# Mutations at the interface of a minibinder with a Glomeromycetes alpha/beta-hydrolase

Target sequence: MSDKALKVLYIHGRESSSQTGKCQFLKQHFNVYAADMPTQDFDADLRLQEKFVKEIQPDVIVGSSYGGAIAVTMLQKGTWKGPTILLAQAFVRYQSYDPSKLWLPEGVAITLIHGTKDKIVEIEGSRLLATKGTPQLVEMIEVSDEHQLHSLIDSQMFLDSVREVYEKQKGYQD

Starting binder sequence: NILRRILRALEAAFKEANRLFDEAIRRYQERRARGEPPSPEDLAAMRRLDALIYFLSSEISRYERLIARQ

Folding the sequences together gives this model.
């Protein structure tokens, strides 16, 4: 599958939009779908994204911060079961600060990217979450960056992560 | 010095804003557990506190860099 045929659903963070540099960077390379969320009510935003999953049938979801919390929630509910990139995911902040509720489904390829200098969402939540699910399908990447992960803009590693999580899922299913 | 005093004040405000956010999100989660609709007041508080938290985080980083250049 060519990069331009790869459908990516991008789920932005609360203090962000579909116009964020990371989303615009991915649009240069992949077939990216992103809609601005009101970000006023987590459950309402979750339902909106579940609707988009049905309508778009993306190949990969990329969820950032608040949007990462939505992606983890969809994975746990089974309303999304596909390859996922989680950027500074904020499940603990917006869904539950109870570590026993941090889990990932078996058989799903997931890559977590988190900044070691993140002051808003502690990296420990992503480190713990990365120990869940199917070990050969879950990867944690720590970068020397803050919450916004601006170093991913124009990053080959970021593009590779999207391609790789898709191929990892496809290889596992085959 | 003055930069360090400002940084400590920003850190104290950041800590308090996060405490208030945690209280609001906890109430939100408790209502969800009871099957109740979210409180508009708590949703508004979480939104405003998130904006403040992001601003304070940016300012803390800025002052840390200023101090590191001394």
């Amino acid at each position: 599958m060519s990069d331009k045929a790869l459908k990516v659903l991008y789920i932005h963070g609360r203090e962000s939009s579909s116009q964020t540099g990371k989303c615009q960077f991915l649009k240069q390379h992949f077939n990216v779908y992103a809609a601005d969320m009101p970000t006023q009510d987590f459950d309402a935003d979750l339902r909106l994204q579940e609707k988009f999953v049905k309508e778009i049938q993306p190949d990969v979801i990329v969820g950032s911060s608040y949007g990462g919390a939505i992606a983890v929630t969809m994975l746990q509910k089974g309303t999304w079961k596909g390859p996922t990139i989680l950027l500074a995911q904020a499940f603990v902040r917006y869904q539950s600060y109870d570590p026993s509720k941090l889990w990932l489904p078996e058989g799903v390829a997931i890559t977590l990217i988190h900044g070691t200098k993140d002051k808003i969402v502690e990296i420990e939540g992503s480190r713990l979450l990365a120990t869940k699910g199917t070990p050969q399908l879950v990867e944690m990447i720590e970068v020397s960056d803050e919450h916004q992960l601006h170093s991913l803009i124009d990053s080959q590693m970021f593009l590779d992560s999207v391609r790789e999580v898709y191929e990892k899922q496809k290889g596992y299913q085959d | 010095n003055i930069l360090r005093r400002i940084l400590r004040a920003l850190e104290a405000a950041f800590k308090e804003a996060n405490r208030l956010f945690d209280e609001a999100i906890r109430r939100y989660q408790e209502r969800r557990a009871r099957g109740e609709p979210p409180s508009p007041e708590d949703l508004a508080a979480m939104r405003r506190l998130d904006a403040l938290i992001y601003f304070l985080s940016s300012e803390i980083s800025r002052y840390e860099r200023l101090i590191a250049r001394q």

The 70-residue binder presented two helices to a site made largely of loops. Helix 1 lay mainly against target residues F42, D43 and R93–Q95, while helix 2 ran from target Q40 and D41, past R14 and E15, to K119, I120 and E146. All structures and effects on binding described here came from computation rather than experiment. Each mutant was built on, and compared with, the best design up to that point, termed the parent sequence.

## The middle of helix 2

With D50→N/Y54→E, the binder was predicted to bind the target much less readily. In the parent sequence, binder D50 formed salt bridges with target R14 and R93 and a hydrogen bond with Y94, while binder Y54 rested against target E15, I120 and H147. The mutant could not be placed reliably, and the effects of the two mutations could not be separated.

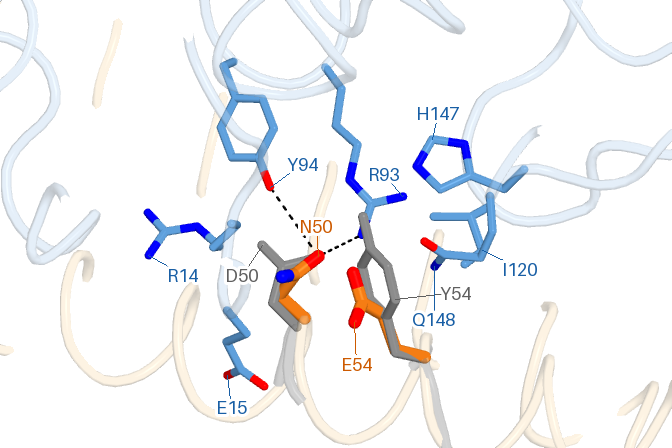
Binder D50→N/Y54→E near target R14, E15, R93, Y94, I120 and H147, with old side chains gray, new ones orange and target residues blue. Dashes in these pictures mark polar contacts in a single prediction; the text goes by what most predictions agree on, which may be fewer bonds.

Upon S57→A, the target was expected to be held more tightly. Both serine and alanine packed against target I120, and the methyl group plausibly suited this nonpolar neighbour better than a hydroxyl did. Alanine also favors helix formation. Although binder R47 lost its salt bridge to target E15, this mutant became the parent sequence.

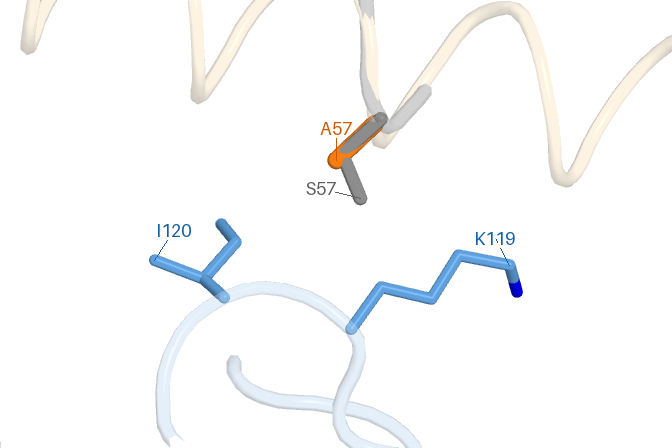
Binder S57→A beside target K119 and I120.

For D50→N alone, the predicted outcome was a large loss of affinity. The asparagine still touched target R14 and made a hydrogen bond to E15, but the salt bridges to R14 and R93 and the bond to Y94 disappeared. Because the two side chains are nearly the same shape, the result suggested that this arginine pair called for a negative charge.

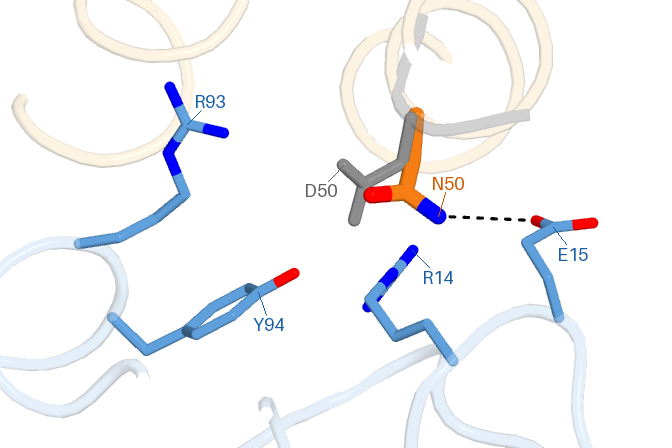
Binder D50→N among target R14, E15, R93 and Y94.

When D50→N/Y54→E was included alongside A57, the binder was predicted to fall far short of the parent sequence. Again no dependable binding mode emerged. Neutralizing binder position 50 could have accounted for the loss by itself, so little was learned about the glutamate.

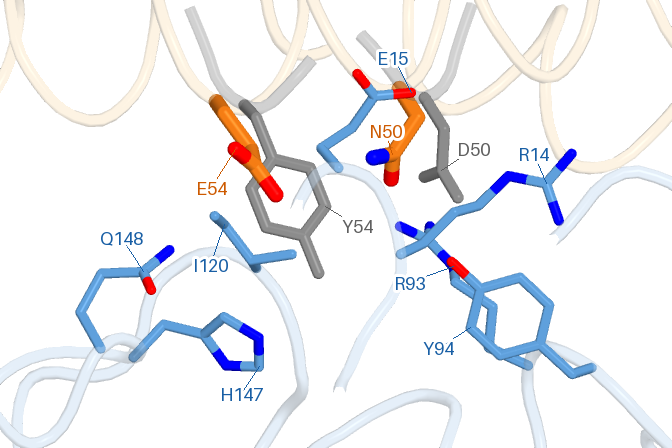
Binder D50→N/Y54→E with target R14, E15, R93, Y94, I120 and H147.

## The two helices around target R14, R93 and Y94

Carrying F21→L, the binder engaged the target far less readily in the model. The phenylalanine had packed against target R93 and Y94, whereas leucine reached only R93. That arginine also exchanged its salt bridge with binder D50 for one with binder D22. The flat ring may therefore have both covered Y94 and held R93 in position for D50.

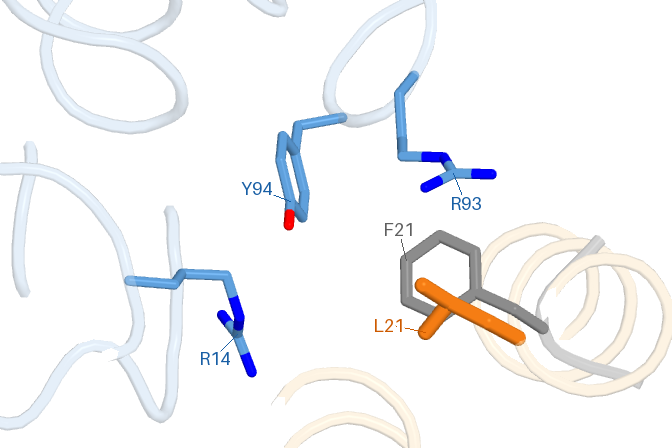
Binder F21→L facing target R14, R93 and Y94.

On introducing M46→Q/Y54→E, the predicted hold on the target became much tighter. Binder M46 had only grazed target R14, but the glutamine amide formed a hydrogen bond with it. Binder E54 kept contact with target E15 and I120, although it gave up the tyrosine's hydrogen bonds to target S65 and H147 and brought a like charge near E15. Elsewhere, binder Y28 settled more closely against target D41 and F42. The new bond to R14 was a plausible contributor, but neither mutation was tested alone. Both were carried into the parent sequence.

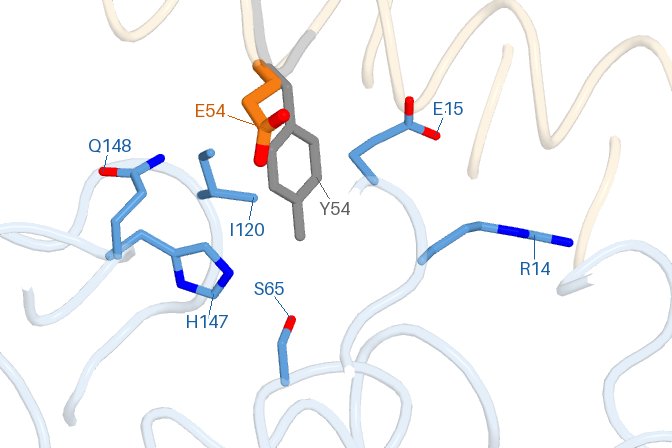
Binder Y54→E near target R14, E15, S65, I120 and H147.

The computed result of F21→Y was a steep drop in affinity. Tyrosine retained the packing against target R93 and Y94 and added a hydrogen bond to the R93 backbone. However, binder I25 lost contact with target Y94, and binder Y28 loosened from target D41 and F42. Accommodating the hydroxyl may have displaced helix 1. Together with the leucine mutant, this suggested a close fit specific to phenylalanine.

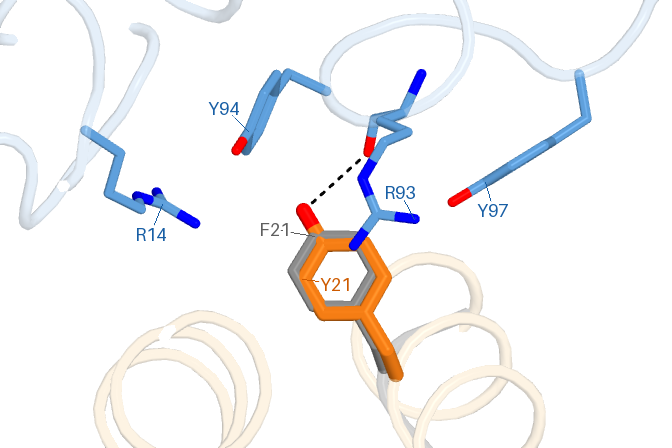
Binder F21→Y against target R14, R93, Y94 and Y97.

With F14→W/R47→Y present, the binder was expected to underperform the parent sequence by a wide margin. Tryptophan scarcely reached target K119, against which binder F14 had packed. Binder Y47 still lay against target R14 and Q40, but lacked the arginine's salt bridge to E15 and hydrogen bonds to T39 and the P38 backbone. The bond from binder Q46 to target R14 also vanished. Either bulky ring could have disturbed the fit.

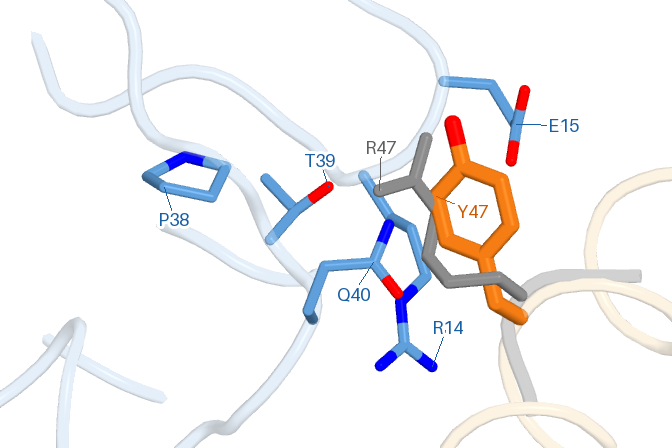
Binder R47→Y beside target R14, E15, P38, T39 and Q40.

Bearing Q46→Y/I53→L, the binder was modelled as binding much less readily. The mutations replaced the amide bonded to target R14 with a large ring and altered the branching of a side chain packed against target I120. Crowding near R14 was one possible cause, but the complex was too uncertain to show new contacts or implicate either mutation.

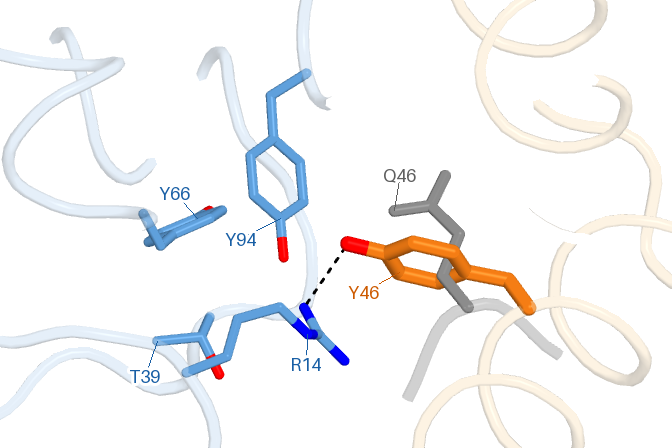
Binder Q46→Y near target R14, T39, Y66 and Y94.

After F21→E/Y28→E, the target was predicted to be held far more weakly. Binder F21 had covered target R93 and Y94, and binder Y28 had lain along target D41, F42 and D43, bonding to both side chains and backbone. No credible arrangement was found for the mutant. The loss of both rings, with a carboxylate introduced near two target aspartates, probably undermined the contact made by helix 1.

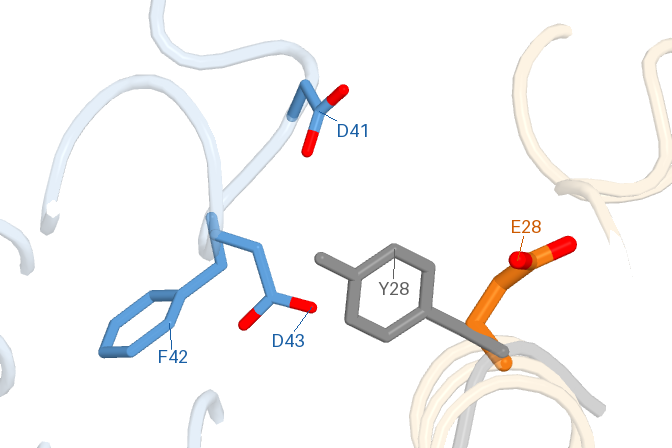
Binder Y28→E opposite target D41, F42 and D43.

## The flank from target Q95 to E15 and P38–D43

For Q29→V/A51→K, the prediction was essentially no change in affinity. Valine could not reproduce the hydrogen bond from binder Q29 to the backbone of target Q95. Lysine packed against target E15, which alanine had hardly touched, but formed no salt bridge. Either both changes were minor or they offset each other, and the parent sequence was retained.

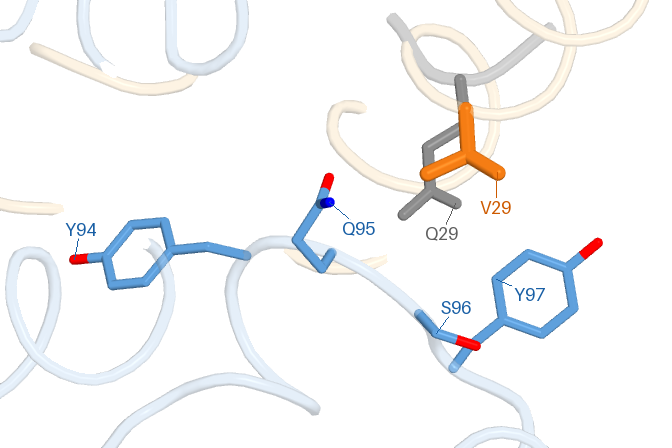
Binder Q29→V next to target Y94, Q95, S96 and Y97.

Once L43→E/A51→L was included, the binder trailed the parent sequence badly in predicted affinity. Binder L43 had packed against target D41, whereas the glutamate lay against Q40, and binder Y28 lost its contacts with target D41 as well. Binder L51 touched target E15, as the lysine had. Repulsion between the new glutamate and D41 was a reasonable explanation, although a cost from the leucine could not be excluded.

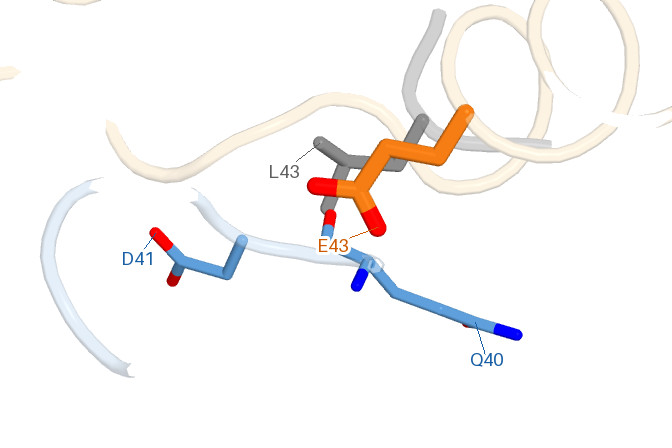
Binder L43→E beside target Q40 and D41.

With Q29→N, the binder was expected to bind about as readily as before. The shorter amide preserved the hydrogen bond to the backbone of target Q95. Taken with the valine-containing mutant, this suggested a tolerant position. Glutamine remained in the parent sequence.

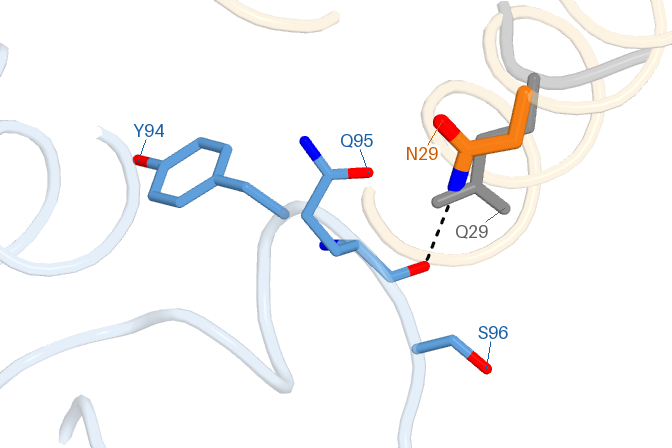
Binder Q29→N alongside target Y94, Q95 and S96.

Following R47→Q, the modelled hold on the target was about equally tight. Glutamine kept only the packing against target Q40, giving up the salt bridge to E15 and the hydrogen bonds to P38 and T39. It also removed a positive charge from beside target R14, which may have compensated. The earlier loss with F14→W/R47→Y was thus unlikely to reflect the missing arginine bonds alone. The mutation was not kept.

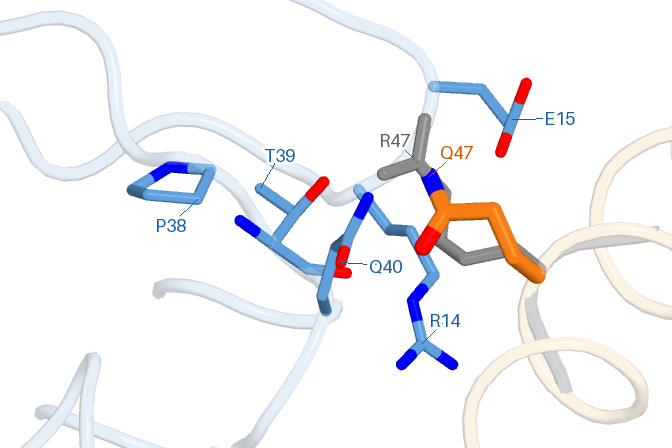
Binder R47→Q among target R14, E15, P38, T39 and Q40.

The predicted consequence of Y28→R/I53→N was a large loss of affinity. Although arginine could in principle pair with target D41 or D43, it replaced a ring fitted along that stretch, while asparagine put a polar group where binder I53 had met target I120. The mutant had no well-defined position on the target, so either change could have been responsible.

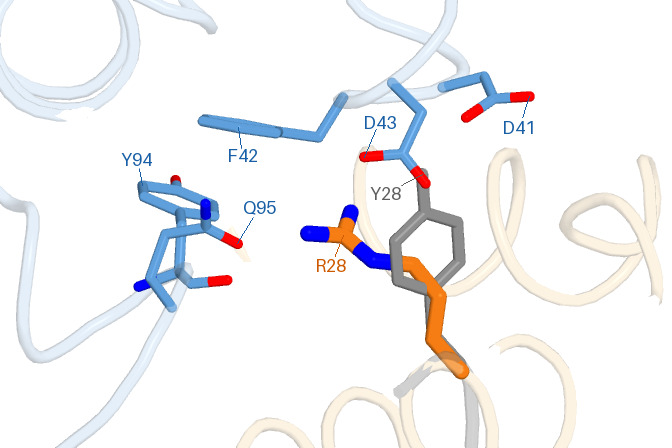
Binder Y28→R, with the mutant superimposed on the parent's pose, near target D41, F42, D43, Y94 and Q95.

## The complete interface

The best design overall carried M46→Q/Y54→E/S57→A. It had a confidently modelled interface and was predicted to bind far better than the starting binder.

Final binder sequence: NILRRILRALEAAFKEANRLFDEAIRRYQERRARGEPPSPEDLAAQRRLDALIEFLASEISRYERLIARQ

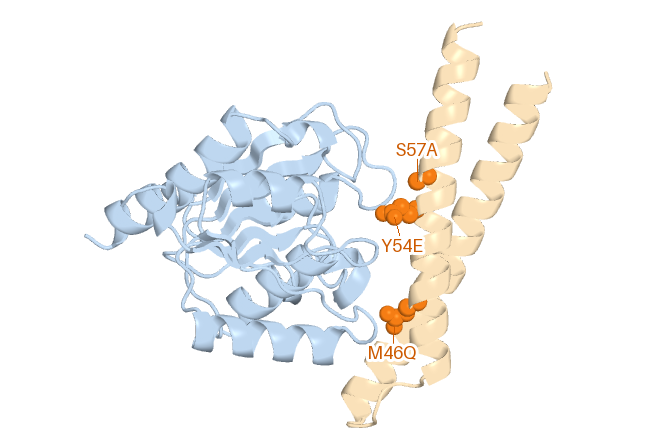
The whole final complex, with the target pale blue, the binder pale orange and side chains that differ from the start shown as orange spheres.

The predictions most clearly favored an aspartate at binder position 50, between target R14 and R93, and a phenylalanine at 21, against target R93 and Y94. Alanine was preferred to serine at 57, beside target I120. Binder Q46, bonded to target R14, and binder E54 were favored as a pair. Evidence from double mutants, necessarily less direct, supported keeping binder Y28 along target D41–D43, binder I53 against target I120, binder L43 against target D41 and binder F14 against target K119. Binder S61, E64 and R65 made polar contacts with target K119 or E146 but were never varied.

Binder positions 29 and 47 accepted other amide side chains with little predicted effect. The changes to avoid were neutralizing position 50, shrinking or hydroxylating the ring at 21 and, more tentatively, placing acids near target D41 and D43 or larger rings at binder positions 14, 46 and 47.